The surface this antibody Fv covers has a hydrophobic middle, formed by target I81, F94, L95, V98, Y100 and L142, and a charged edge that includes target D56, R70 and E71. It belongs to an ATP-binding cassette domain-containing protein from Oenococcus sicerae.

Target sequence: MVFPMCHVELKNLSFAYSDQFVIKNLSMNLSGGHAYRINGKNGIGKTTLLKIINRDLPLHNGSMDSTISREEHIYLSDQNILDPVLSAYEHLDFLKSVGYVGAGADAEFEKMAKEMAVDQYLQQTSKNLSLGTKRKITFLLLYLQAPKFLILDEFFSGIDDSGMHIISKYLKLFVSSGHLLVFVAHTDPKGFSLDYENIDLGERNRI

Starting antibody: VH: QVQLVQSGAEVRKPGASVKVSCKASGDTETYNYRSWVRQAPGQGLEWMGGIITIFRRRNYAQAFQGRVTITANESTSTAYMELSSLRSEDTAIYYCARFDYNTNGLLYWGAGTLVTVSS VL: DIQMTQSPSTLSASIGDRVTITCRASEGINNSLAWYQQKPGKAPKLLIYKAKSLPSGAPSRFSGSGSGTDFTLTISSLQPDDFATYYCQQLFRPRITFGGGTKLEIK

Residues are numbered sequentially along each chain. Every structure and binding effect here is computed, and none is measured. Each mutant is made from, and compared with, the best design so far, called the parent.

## Mutant 1

Heavy-chain R56 forms a salt bridge with target D56, while light-chain F92 and R93 graze target G99 and V98, respectively. Does heavy-chain R56→K, with light-chain F92→L and R93→S, disrupt association with the target?

Yes, association is predicted to suffer, and the parent stays. No reliable bound structure emerges. Lysine keeps the charge but may not reproduce arginine's reach, though the light-chain substitutions could equally be responsible.

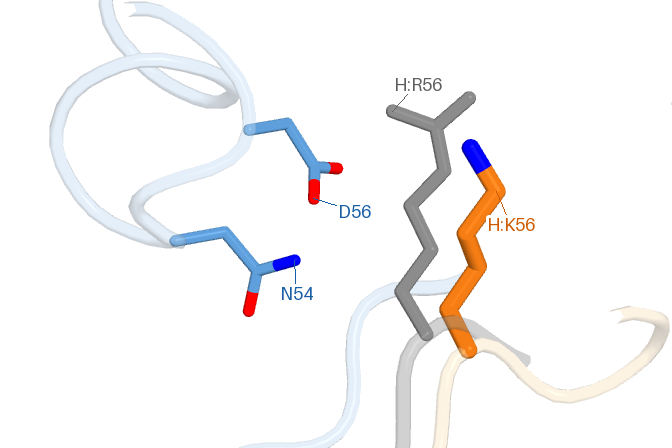
Heavy-chain R56→K near target N54 and D56, with the old side chain gray, the new one orange and target residues blue. Each close-up shows one of several predicted models, with close polar atoms joined by dashes; only those that persist from model to model count as bonds in the text.

## Mutant 2

Heavy-chain R58 pairs with target D56 and hydrogen-bonds to the target N54 backbone. Heavy-chain Y101 rests against target D93 and F94. What do R58→P and Y101→L do to the interaction?

They are predicted to loosen it and are dropped. The mutant's placement is uncertain, but losing a charge and an aromatic ring together may be too costly.

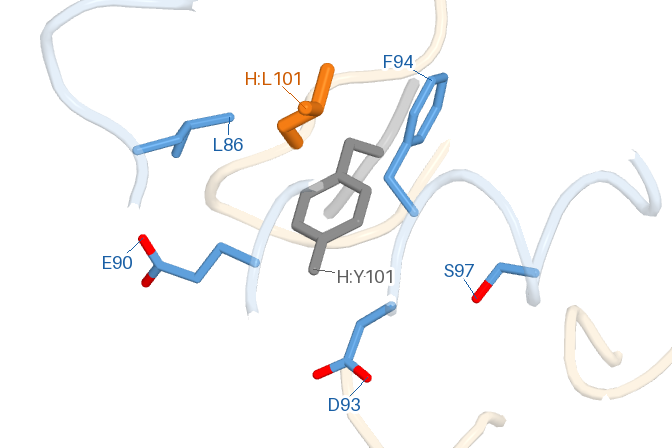
Heavy-chain Y101→L beside target D93, F94 and S97.

## Mutant 3

Heavy-chain T30 skims target D83. Heavy-chain R57 lies against target I74 and Y100 and hydrogen-bonds to target Q145 and the E71 backbone, while heavy-chain R58 holds target N54 and D56. How does a mutant with T30→R, R57→L and R58→P compare with the parent?

It probably matches the parent, which stays. Arginine now meets target D83, leucine keeps target I74 and Y100, and proline leans on target R70, which loses its hydrogen bonds to the heavy-chain framework. Gains and losses may cancel.

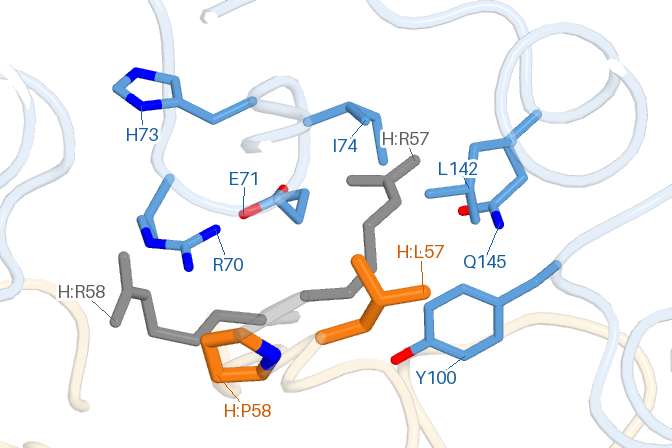
Heavy-chain R57→L and R58→P among target R70, E71, I74 and Y100.

## Mutant 4

Heavy-chain R57 spans target E71, I74, Y100 and Q145, and light-chain L91 brushes target S97, V98 and G99. Do R57→L and L91→K disrupt association?

Yes, severely, according to the prediction, so neither is kept. No dependable complex shows why. Leucine cannot make arginine's side-chain hydrogen bonds, and lysine may sit poorly beside nonpolar target V98.

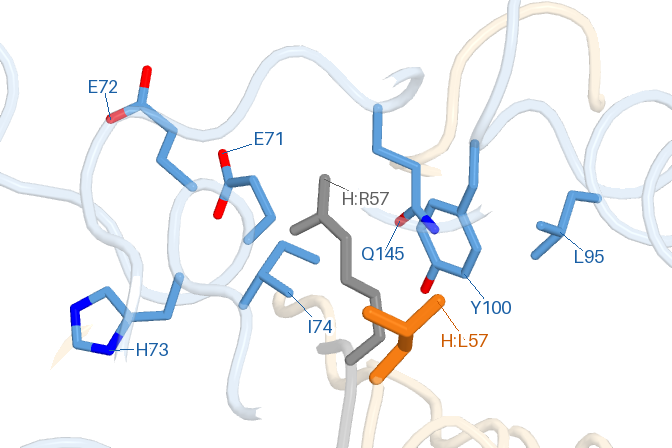
Heavy-chain R57→L with target E71, I74, Y100 and Q145.

## Mutant 5

Heavy-chain R58 engages target N54 and D56. Light-chain R93 just reaches target V98, and light-chain P94 sits against target G99 and Y100. What do R58→T, R93→G and P94→R do to the interaction?

The computed interaction loosens, and the parent remains. The bound arrangement is unclear, but adding glycine while removing proline may make the light-chain loop too flexible.

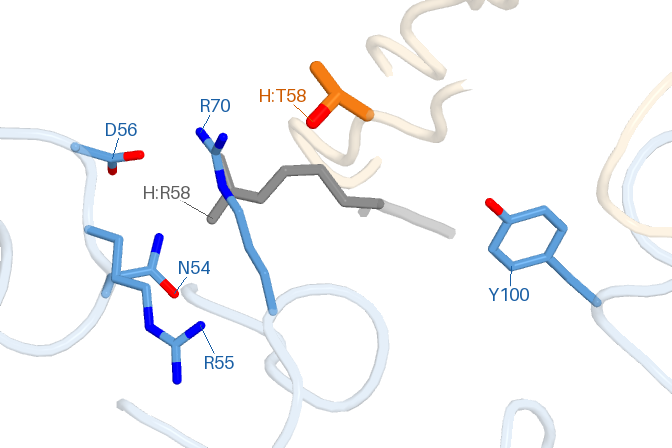
Heavy-chain R58→T near target N54, D56 and R70.

## Mutant 6

Heavy-chain F55 nestles among target I81, L95 and L142, while light-chain P94 covers target G99 and Y100. How do F55→R and P94→I fare against the parent?

This mutant probably underperforms it by a wide margin and is discarded. It cannot be placed reliably. A charge in a hydrophobic pocket is a plausible cause, although the light-chain substitution may contribute.

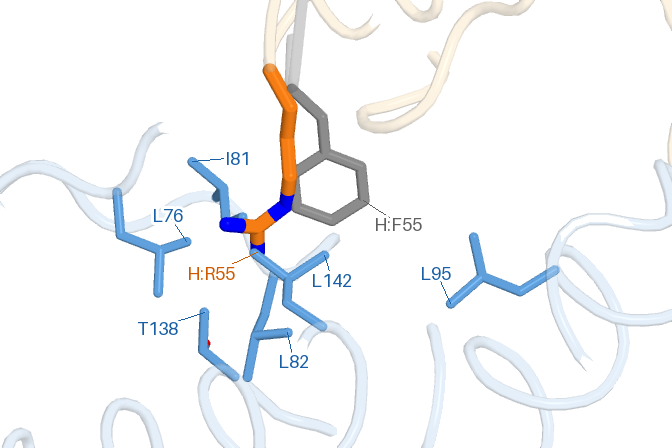
Heavy-chain F55→R, laid onto the parent's pose, among target I81, L95 and L142.

## Mutant 7

Heavy-chain R58 bonds to target N54 and D56, heavy-chain N104 grazes target S97, and light-chain P94 contacts target G99 and Y100. Do R58→P, N104→S and P94→R disrupt association?

No, predicted association improves, and this mutant becomes the parent. Proline meets target R70, and serine still grazes target S97. Light-chain R94 retains its predecessor's contacts and hydrogen-bonds to the target Q145 backbone. That longer reach may help, but R58→P and P94→R each appear in earlier losing mutants, so the accompanying substitutions seem to matter.

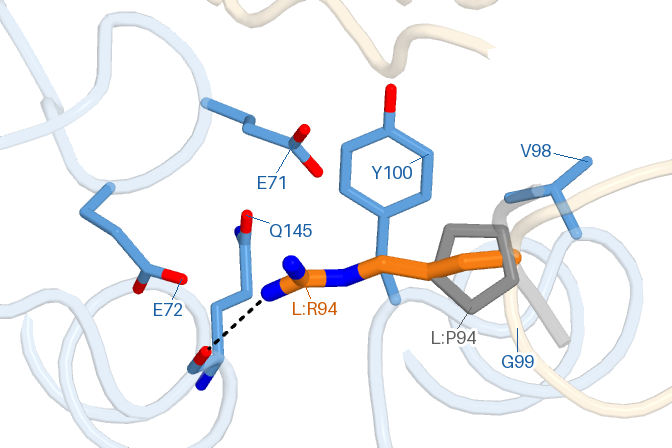
Light-chain P94→R with target E72, G99, Y100 and Q145.

## Mutant 8

Heavy-chain T30 now touches target D83 and bonds to it through its own backbone, while light-chain S32 has no lasting contact. What do T30→R and S32→Y do to the interaction?

They are predicted to tighten it, and both carry forward. Arginine hydrogen-bonds to the backbone of target N80 and L82 and lies along target I81 and D83. Tyrosine finds target A103. Arginine's hydrogen-bond donors likely suit this loop's carbonyls, though either substitution could supply the gain.

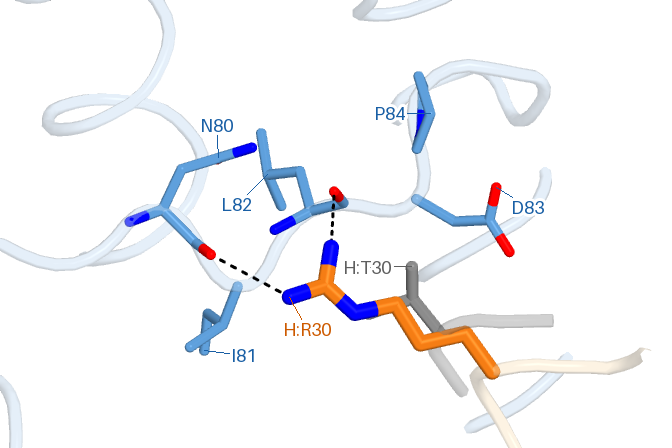
Heavy-chain T30→R against the target loop from N80 to P84.

## Mutant 9

Heavy-chain F99 presses on target S97 and V98, and light-chain L91 also meets target V98. How does a mutant with F99→L and L91→H compare?

It probably underperforms the parent, which stays. The new leucine contacts target F94 and V98, while histidine trades target V98 for S97, bonding to its backbone. That bond may not repay the thinner hydrophobic cover on the valine.

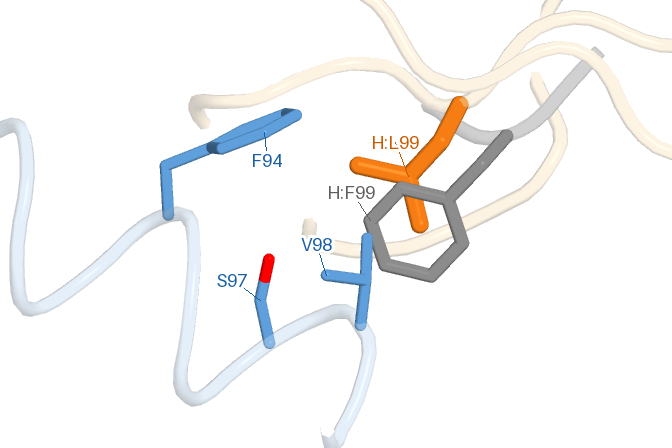
Heavy-chain F99→L beside target F94, S97 and V98.

## Mutant 10

Heavy-chain F55 contacts target I81 and L142, heavy-chain Y101 contacts target D93 and F94, and light-chain Y32 contacts target A103. Do F55→V, Y101→H and Y32→L disrupt association?

No, modelled association is promoted, giving a new parent. Valine keeps target L142, histidine keeps target F94, and leucine has no steady partner. The contacts shrink, so they do not explain the improvement.

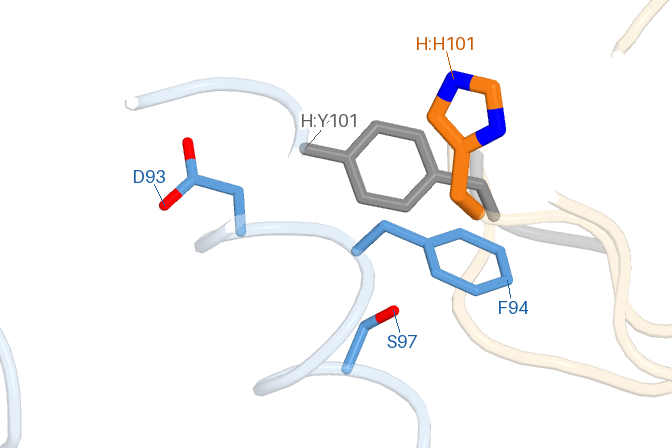
Heavy-chain Y101→H beside target D93, F94 and S97.

## Mutant 11

Heavy-chain I54 touches target I81, heavy-chain R57 engages target E71, I74, Y100 and Q145, and light-chain L32 lacks a stable contact. What do I54→L, R57→L and L32→Y do to the interaction?

They are predicted to loosen it greatly and are dropped. Heavy-chain L54 still meets target I81, and the tyrosine only skims target A103. Heavy-chain L57 loses target E71 and Q145, while heavy-chain R30 lets go of target N80, I81 and L82. Losing hydrogen bonds at both sites probably contributes.

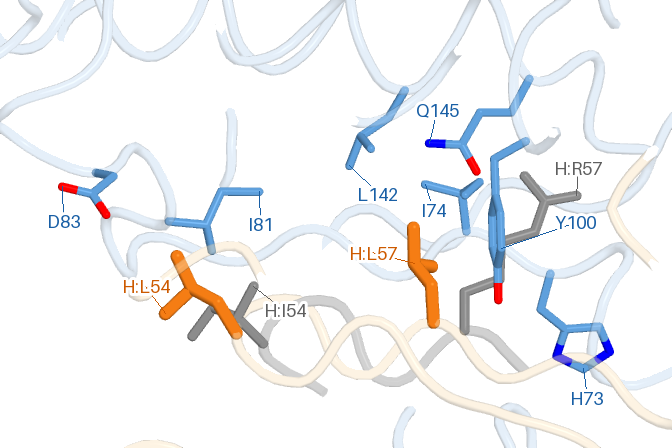
Heavy-chain R57→L and I54→L with target I74, I81, Y100 and Q145.

## Mutant 12

Heavy-chain N32 brushes target F94, heavy-chain I52 rests on target F94 and Y100, and heavy-chain R57 links target E71, I74, Y100 and Q145. How do N32→S, I52→V and R57→E fare against the parent?

The mutant probably falls far short and is set aside. No trustworthy pose emerges. Glutamate may be repelled near acidic target E71 and E72, and the smaller valine may leave a gap.

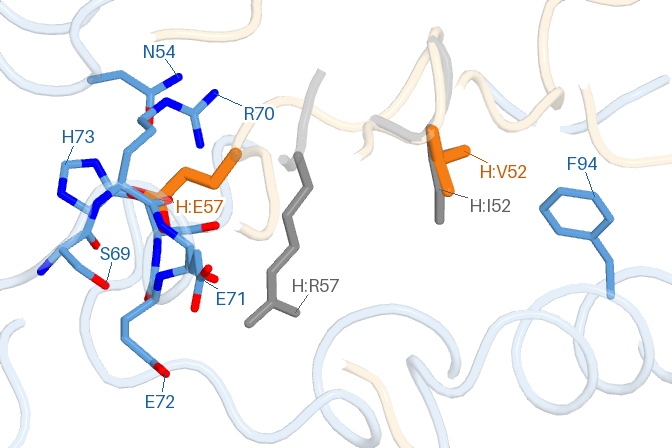
Heavy-chain R57→E and I52→V, laid onto the parent's pose, with target E71, E72 and F94.

## Mutant 13

Heavy-chain N32 lightly touches target F94, as light-chain R93 does target G99. Do N32→Y and R93→N disrupt association?

Yes, the predicted disruption is large, and the parent stays. Both new side chains remain marginal to the interface. Heavy-chain R30 and Y60 lose packing against target I81 and E71, respectively, but these modest shifts do not readily explain so large a drop.

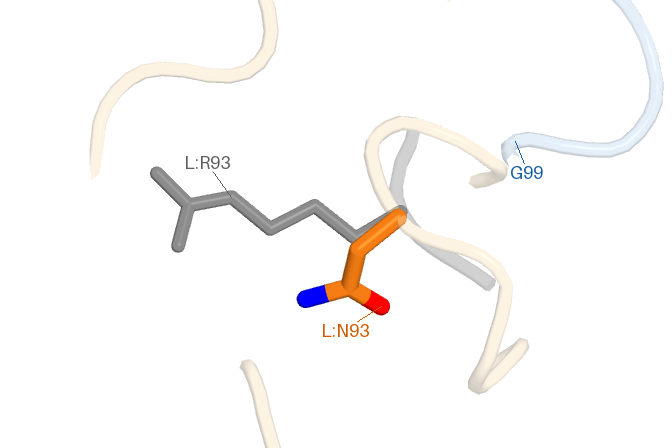
Light-chain R93→N near target G99.

## Mutant 14

Heavy-chain R30 grips the target loop from N80 to D83. Heavy-chain Y31 bonds to the target I81 backbone and lies against target I81, L82, H91 and F94. Light-chain L91 covers target V98. What do R30→T, Y31→L and L91→N do to the interaction?

They are expected to loosen it and are not kept. Threonine bonds only to target D83, leucine retains only target H91 and F94, and asparagine exchanges target V98 for a bond to the S97 backbone. Reduced contact with both the loop and the valine is the likely cost.

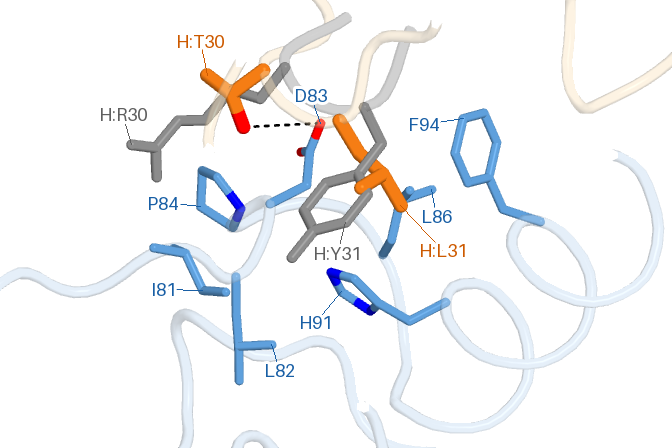
Heavy-chain Y31→L and R30→T with target I81, D83, H91 and F94.

## The resulting design

Mutant 10 is the best overall, predicted to bind far better than the starting antibody. It carries heavy-chain T30→R, F55→V, R58→P, Y101→H and N104→S, with light-chain S32→L and P94→R.

Final sequence: VH: QVQLVQSGAEVRKPGASVKVSCKASGDTERYNYRSWVRQAPGQGLEWMGGIITIVRRPNYAQAFQGRVTITANESTSTAYMELSSLRSEDTAIYYCARFDHNTSGLLYWGAGTLVTVSS VL: DIQMTQSPSTLSASIGDRVTITCRASEGINNLLAWYQQKPGKAPKLLIYKAKSLPSGAPSRFSGSGSGTDFTLTISSLQPDDFATYYCQQLFRRRITFGGGTKLEIK

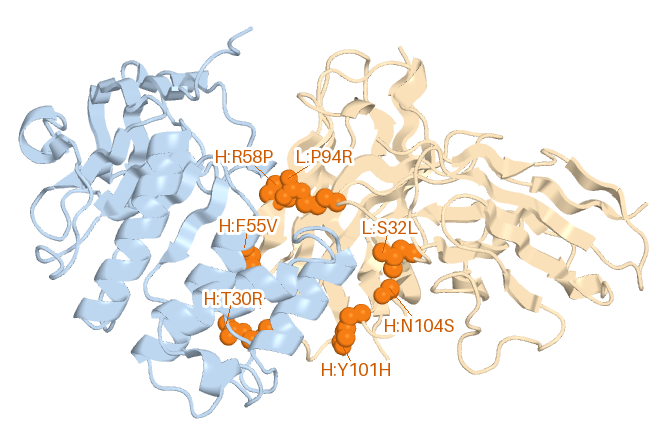
The final complex, with the target pale blue, the binder pale orange and side chains that differ from the start as orange spheres.

Because substitutions always come in groups here, preferences at single positions are inferences. At the target's N80 to D83 loop, the predictions favor large side chains that both pack and donate hydrogen bonds, as heavy-chain R30 and Y31 do. They also favor heavy-chain R57, which lies on target I74 and Y100 while bonding to target E71 and Q145. Positive charge suits the acidic edge, where heavy-chain R56 pairs with target D56, and light-chain R94 and R95 with target E72 and E71.

Over the hydrophobic middle, the predictions favor nonpolar side chains at heavy-chain 52, 54, 55 and 99 and light-chain 91. Bulk is not always needed, since valine serves at heavy-chain 55 and histidine at heavy-chain 101. The predictions argue against a charge at heavy-chain 55, leucine or glutamate at heavy-chain 57, and polar residues at light-chain 91, even when they add a hydrogen bond. They also suggest leaving heavy-chain N32 alone, despite how little of the target it touches.